The target was a polymerase beta nucleotidyltransferase domain-containing protein from Euryarchaeota, possibly a single domain of it.

Target sequence: MAECRQDLILDHFREILPSIRAILLFGSRSMGYAAPESDIDLCLILNDGADRTAVYERMLLAPEGYDIVVYDEIPWYLRGGILERHCIVYAEDPGDLDFWLYKQRRIWSDMKPRQQKASAGDLLRRIGHS

Starting nanobody, numbered sequentially along the chain: QVQLVESGGGLVQAGGSLRLSCAASGSIISGHNMGWYRQAPGKQRELVAAIVNGVIKFYADSVKGRFTLSRDNAKNTVYLQMNSLKPEDTAVYYCNVRERKTYWGQGTQVTVSS

In silico complex, binder last:
Amino acid sequence: MAECRQDLILDHFREILPSIRAILLFGSRSMGYAAPESDIDLCLILNDGADRTAVYERMLLAPEGYDIVVYDEIPWYLRGGILERHCIVYAEDPGDLDFWLYKQRRIWSDMKPRQQKASAGDLLRRIGHS
Amino acid sequence: QVQLVESGGGLVQAGGSLRLSCAASGSIISGHNMGWYRQAPGKQRELVAAIVNGVIKFYADSVKGRFTLSRDNAKNTVYLQMNSLKPEDTAVYYCNVRERKTYWGQGTQVTVSS
């Protein structure tokens, strides 16, 4: 079950969907077990040539409880977690997205063993920050 | 609850400088997500500068090189330094800050005379 369309999320981003390749839900809500008052964690995957001004404005004006990141602006350990576990709220082209995610997972797979070996201390620091 | 108080606006001659402040009270803000906007009479509000997820992500082309964002976490305040002001910078300037939700200030008028 990789899809989790939510109309309220789509309504918030509707005017900027031409800039968006996909919206992914991650974190506790992507796992089917959400605690009450859990944040809605969203990752925006942008198209080439996206209007980033419009994207940032929508992020700043998001409804309460939304926590929004842009995929290519976050560190790989967070990208890796999102790639491994998410559901798809929106995809401009689902087939293109599947292939795009496959390529990203391959990059992460090569990187993940090196990061874990090199950065146990770094991981602990990252976990303590939100 | 976060309350935002904007200050530092006023009348200034072209070429002058102003520093706008957006001071938060009620709770300590991280300053990781905030924007400065402006709206001139009869025009749409525009995003001027923004910090997104802790990083300065945006300056409008019309203000690049003249306006600078900064934060002072000890004072729970975000600033917009505006140098080399032009008459076209005349507007009401608003800040917003997002913690779990978005808070807005009331706005401060900036008027740049020629």

Nothing here was measured, and all structures and effects on binding were computational predictions.

The first mutant put glycine in place of Arg100 in the binder's CDR3, and it ranked about the same as the starting design. The arginine had formed a salt bridge with target Asp39 and a backbone-to-backbone hydrogen bond with target Gly65. Glycine only grazed target Glu64 and Gly65, so those bonds apparently added little net benefit in this setting. The starting design remained the running best.

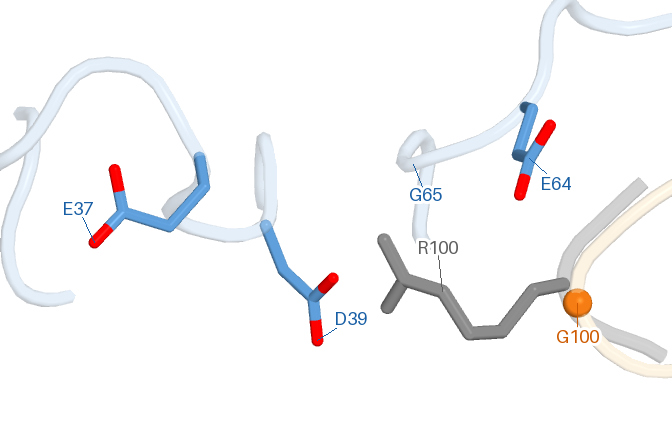
Glycine in place of binder Arg100 near target Glu37, Asp39, Glu64 and Gly65, with the old side chain in gray, the new residue in orange and the target in blue. Dashes in these pictures mark polar contacts in a single prediction; the text counts only contacts that most of the models share.

Methionine in place of Asn53 and asparagine in place of Phe58, both in CDR2, were strongly disfavored by the calculation. Asn53 had hydrogen-bonded to the backbone of target Ile68, and Phe58 had rested against target Thr53. The mutant could not be docked reliably and was dropped. Losing either the amide or the aromatic surface could have been responsible.

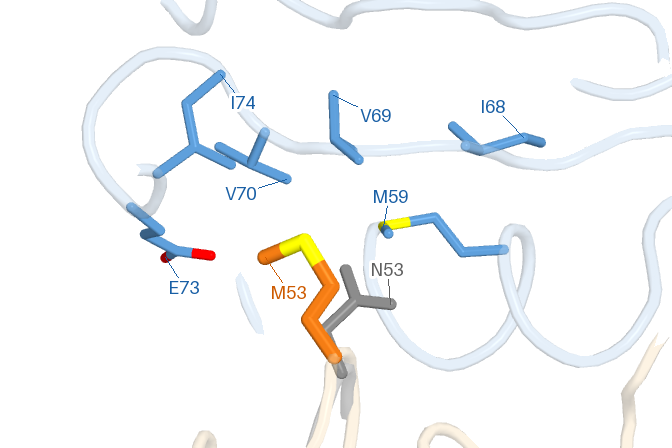
Methionine in place of binder Asn53, near target Met59, Ile68 and Val69.

With tyrosine in place of both His32 in CDR1 and Thr102 in CDR3, the binder ranked far worse. His32 had made no lasting contact, whereas Thr102 had hydrogen-bonded to the backbone of target Leu60. No dependable complex emerged. A ring at 102 may have been too bulky, though its effect could not be separated from the CDR1 substitution. Neither was kept.

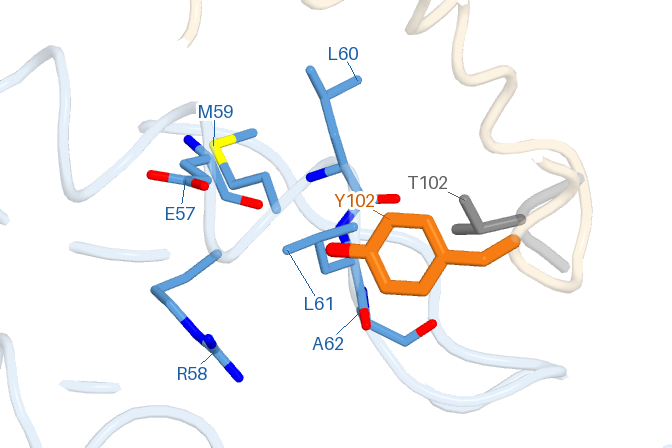
Tyrosine in place of binder Thr102, overlaid on the earlier pose beside target Leu60, Leu61 and Ala62.

Isoleucine in place of Lys57 in CDR2, together with leucine in place of Thr102, was predicted to destabilize the complex. Lys57 had lain against target Tyr56 and formed a salt bridge with target Glu73, and isoleucine kept neither contact. Leu102 traded the threonine's hydrogen bond for nonpolar contact with target Leu60 and Leu61. Elsewhere, binder Asn53 lost its bond to target Ile68, and framework Trp104 came away from target Leu61, suggesting a shifted fit. The starting design stayed.

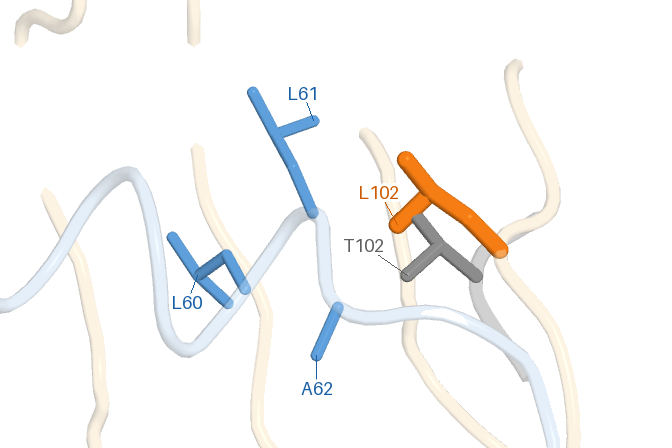
Leucine in place of binder Thr102, with target Leu60, Leu61 and Ala62.

The calculation strongly disfavored threonine in place of Asn33 in CDR1 combined with leucine in place of Arg98 in CDR3. Asn33 had only brushed target Leu60. Arg98 had lain across target Leu60 and Ala62 while donating hydrogen bonds to the backbone of Ala62, Pro63 and Tyr66. Leucine's side chain cannot make such bonds, a plausible but unisolated reason why the binder found no settled position. The pair was discarded.

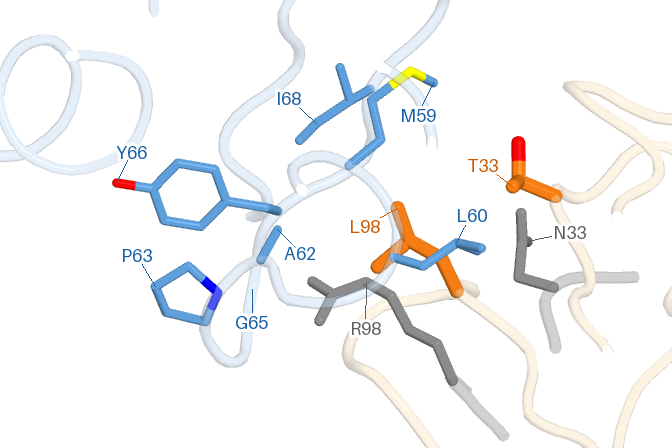
Leucine in place of binder Arg98 and threonine in place of Asn33, near target Leu60, Ala62, Pro63 and Tyr66.

A mutant carrying leucine in place of Gly31 in CDR1 and valine in place of Thr102 ranked better. Position 31 had no consistent contact before or after. Valine has nearly the shape of threonine, with a methyl where the hydroxyl was, and it exchanged the bond to target Leu60 for packing against target Leu61. A compact nonpolar group probably suited that leucine-rich end of the helix, although Leu31 may have helped indirectly. Both substitutions entered the running best.

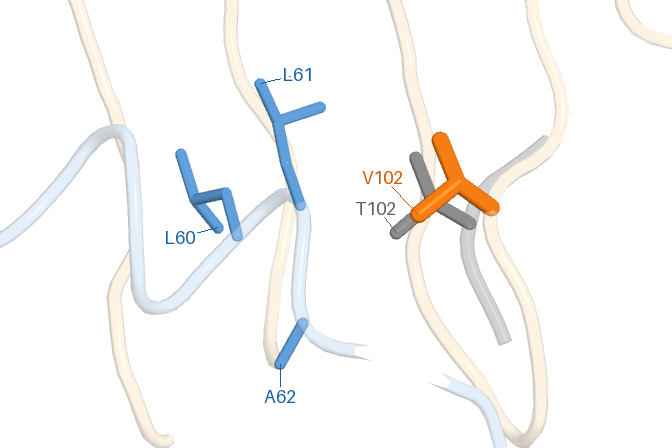
Valine in place of binder Thr102, with target Leu60, Leu61 and Ala62.

Lysine in place of Arg98 was predicted to stabilize the complex. It retained the contact with target Leu60 and Ala62 and the hydrogen bond to the Tyr66 backbone, but gave up the bonds to Ala62 and Pro63. Nearby, binder Asn96 gained a hydrogen bond to the backbone of target Leu60. The slimmer lysine may have let CDR3 settle more comfortably while still offering a charged donor. This mutant became the running best.

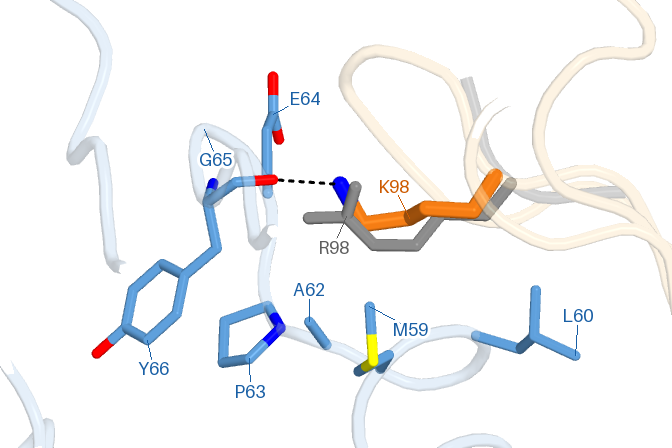
Lysine in place of binder Arg98, near target Leu60, Ala62, Pro63 and Tyr66.

Glycine in place of Asn53 and valine in place of Ile56, both in CDR2, ranked worse. Glycine lost the hydrogen bond to the backbone of target Ile68, while neither residue at 56 touched the target consistently. The missing bond to that strand was the simplest explanation, though not one tested alone. The running best was unchanged.

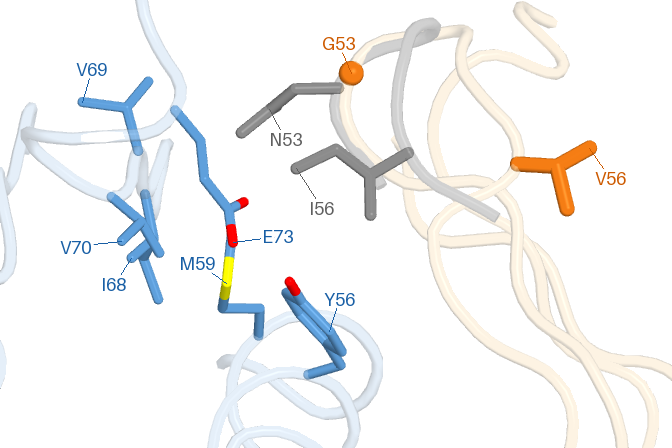
Glycine in place of binder Asn53 and valine in place of Ile56, near target Tyr56, Ile68 and Glu73.

Serine in place of Ile56, with arginine back in place of Lys98, was disfavored by the calculation. Serine made a new hydrogen bond to target Glu73, and arginine recovered its bonds to the backbone of target Ala62 and Pro63. However, binder Asn96 lost its bond to target Leu60, and binder Arg100 lost its backbone pairing with target Gly65. This fitted the idea that arginine at 98 bonded at its neighbors' expense, although the serine's share was unknown. Ile56 and Lys98 stayed.

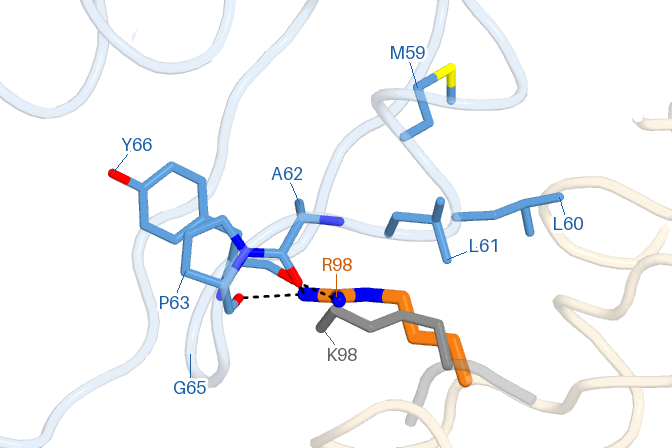
Arginine in place of binder Lys98, near target Leu60, Ala62, Pro63 and Tyr66.

Histidine in place of Gly35, at the end of CDR1, was predicted to destabilize the complex greatly. The glycine had sat just within reach of target Leu60, and with histidine the binding geometry became uncertain. The absence of a side chain probably left room for that leucine or for the binder's own neighboring residues. Glycine was retained.

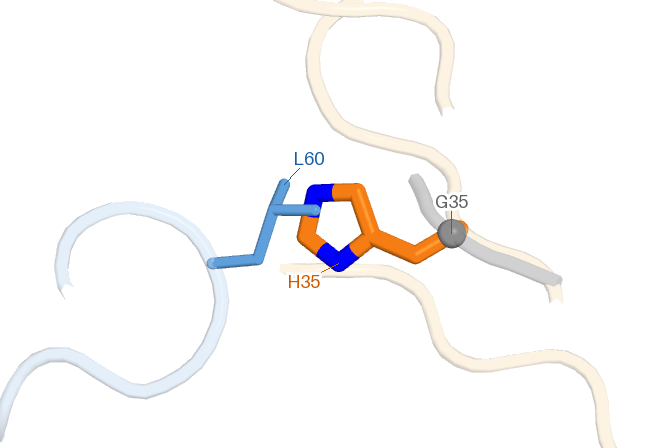
Histidine in place of binder Gly35, overlaid on the earlier pose beside target Leu60.

The mutant with phenylalanine in place of Asn33 and lysine in place of Ile51 in CDR2 ranked far worse. Both original residues had lightly touched target Leu60, and no trustworthy arrangement was found without them. Position 51 usually faces into a nanobody's core, where a charge would be costly, and a ring at 33 may have crowded the interface. Neither cause was isolated, and both substitutions were dropped.

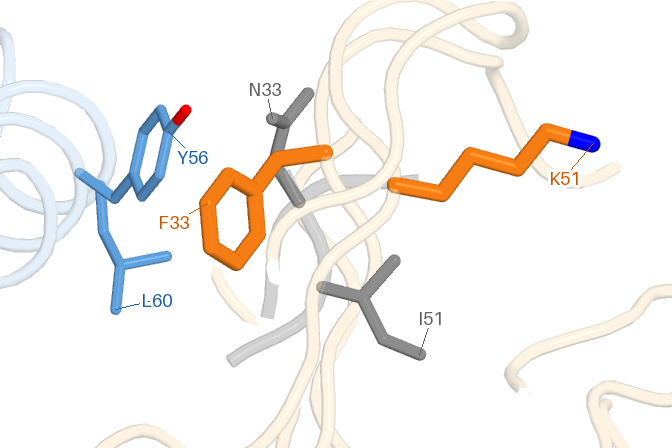
Phenylalanine in place of binder Asn33 and lysine in place of Ile51, near target Tyr56 and Leu60.

Isoleucine in place of Arg100 was strongly disfavored. In the running best, the arginine formed salt bridges with target Asp39 and Glu64, hydrogen-bonded to the Glu37 backbone and paired with the backbone of Gly65. The mutant had no well-defined binding mode. Since glycine had been tolerated earlier, lost charge was an incomplete explanation. A branched, nonpolar side chain may have fitted poorly among the acidic loops, or the arginine may have become more important as the design changed. Arg100 stayed.

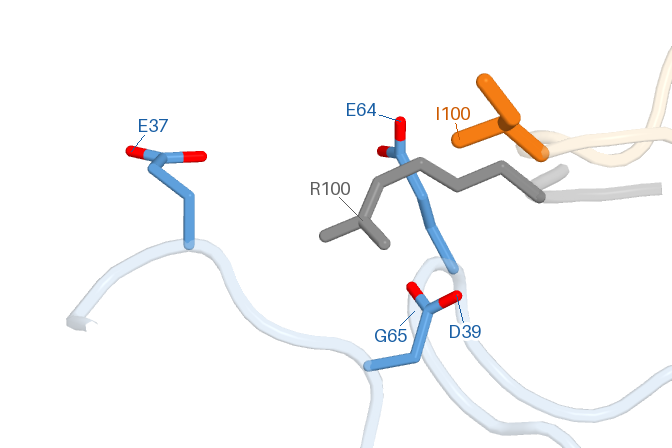
Isoleucine in place of binder Arg100, with target Glu37, Asp39, Glu64 and Gly65.

Phenylalanine in place of Val102 ranked far worse. Valine had nestled against target Leu61, whereas the aromatic mutant could not be placed with any certainty. Taken with the earlier tyrosine and leucine mutants, this single substitution suggested that size mattered here as well as hydrophobicity. Valine was kept.

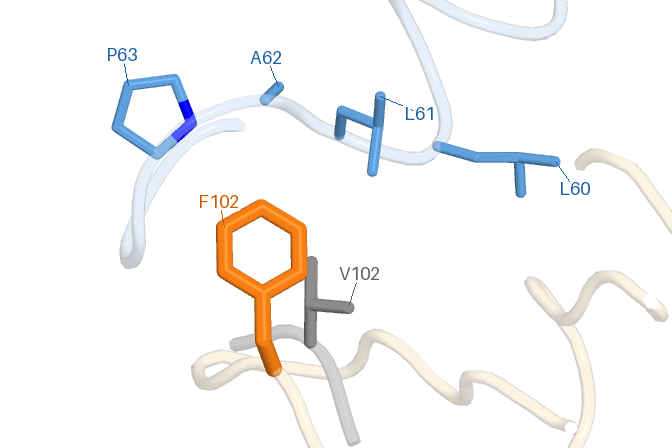
Phenylalanine in place of binder Val102, near target Leu60, Leu61, Ala62 and Pro63.

Valine in place of Ile29 in CDR1, with isoleucine in place of Lys57, was favored by the calculation. Neither position held a persistent contact before or after, since Lys57 had already lost its salt bridge in the running best. Elsewhere, binder Asn33 gained contact with target Leu60, framework Leu47 with target Tyr56, and binder Phe58 with target Arg52, while binder Val52 left target Met59. The benefit seemed indirect, and the contacts did not show which substitution produced it. Both were carried into the new running best.

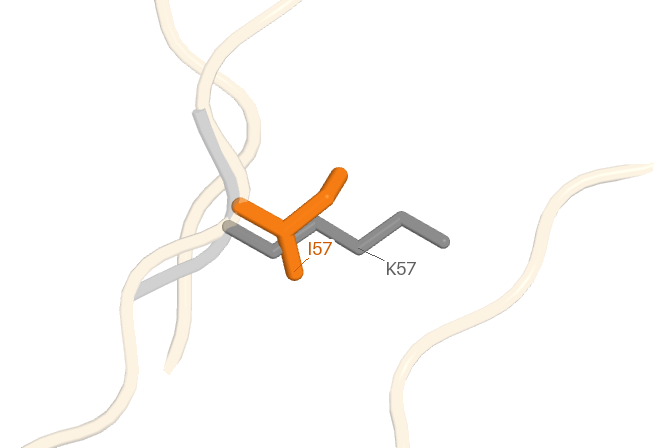
Isoleucine in place of binder Lys57, with no target residue close enough to be drawn.

Arginine in place of both Asn96 and Lys98 in CDR3 was predicted to be strongly destabilizing. Asn96 had by then only skimmed target Leu60 and Leu61, while Lys98 touched target Ala62 and bonded to the Tyr66 backbone. The modelled complex was unreliable. Arginine at 98 had been compatible with docking before, which cast suspicion on the long, charged residue at 96 or on the combination. Neither was adopted.

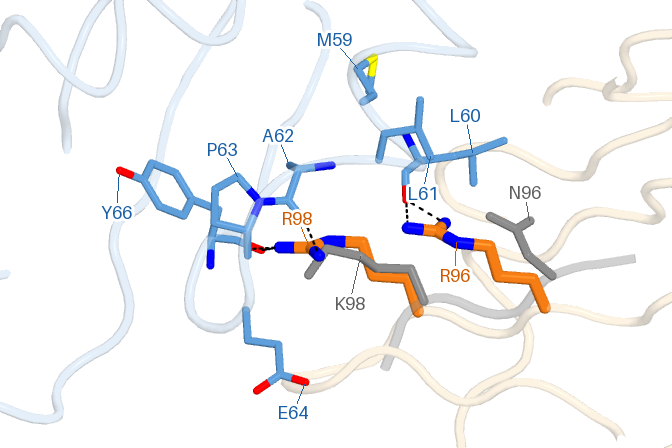
Arginines in place of binder Asn96 and Lys98, near target Leu60, Leu61, Ala62 and Tyr66.

Isoleucine in place of Asn96 and leucine in place of Val102 ranked far worse. Ile96 made only glancing contact with target Leu60, and Leu102 sat more loosely against target Leu61 than valine had. Binder Tyr37 and Lys98 gained hydrogen bonds to target Glu57 and the Ala62 backbone, respectively. However, the packing of binder Leu47, Phe58 and Lys98 against target Tyr56, Arg52 and Ala62 was lost. The new side chains may together have pushed the helix out of register, and the running best stood.

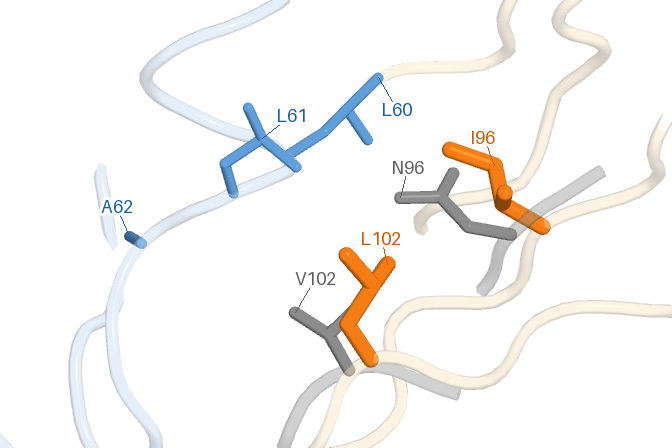
Leucine in place of binder Val102 and isoleucine in place of Asn96, with target Leu60, Leu61 and Ala62.

Phenylalanine in place of Asn96 was strongly disfavored by the calculation. The ring pressed against target Leu60, as did binder Leu47 and Val52, and binder Lys98 gained a bond to the backbone of target Met59. Yet Leu47, Phe58 and Lys98 again lost their packing against target Tyr56, Arg52 and Ala62. Closer local contact appeared to have come at the cost of the wider fit, so Asn96 was retained.

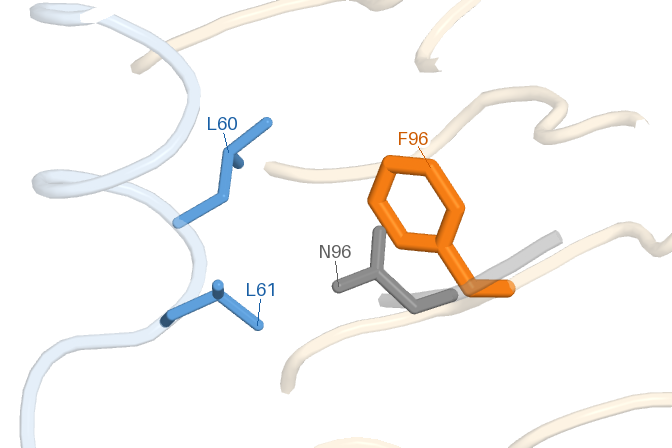
Phenylalanine in place of binder Asn96, with target Leu60 and Leu61.

The best design overall carried valine in place of Ile29, leucine in place of Gly31, isoleucine in place of Lys57, lysine in place of Arg98 and valine in place of Thr102. It ranked far better than the start, and its interface was predicted with confidence.

Final sequence: QVQLVESGGGLVQAGGSLRLSCAASGSIVSLHNMGWYRQAPGKQRELVAAIVNGVIIFYADSVKGRFTLSRDNAKNTVYLQMNSLKPEDTAVYYCNVKERKVYWGQGTQVTVSS

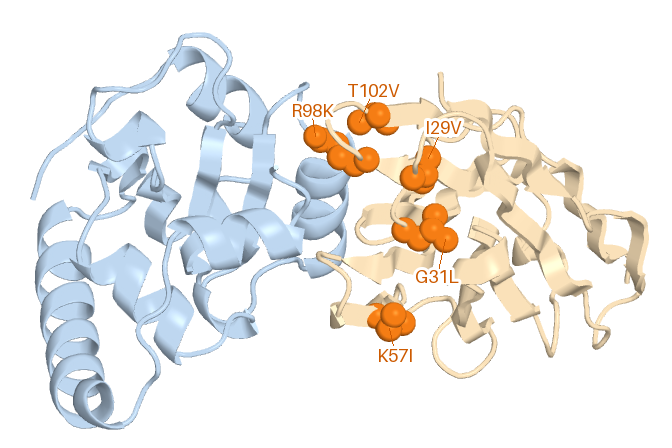
The final complex, with the target in pale blue, the binder in pale orange and the side chains that differ from the start as orange spheres.

The predictions favored a binder that covered the target's helix from Arg52 to Leu61 with closely fitting, mostly nonpolar side chains. Binder Leu47, Val52, Ile56 and Phe58 surrounded target Tyr56, Asn33 lay against target Leu60, and Val102 and Trp104 covered target Leu61. Beyond the helix, they favored polar groups directed at exposed backbone: binder Asn53 toward target Ile68, and Lys98 toward target Tyr66, where lysine outranked arginine. Binder Arg100 complemented target Asp39 and Glu64, with Lys101 alongside Glu64, although glycine at 100 had been tolerated in the starting design.

Above all, the calculation disfavored extra bulk near target Leu60 and Leu61. It preferred glycine at binder position 35, a small polar asparagine at 96 and a compact residue such as valine at 102, with no rings at any of them. It also argued against isoleucine at 100 and, on the weaker evidence of paired substitutions, against replacing Asn33 or Asn53 or removing the donor at 98. New local contacts were a poor guide to predicted binding when they came with losses elsewhere in the interface.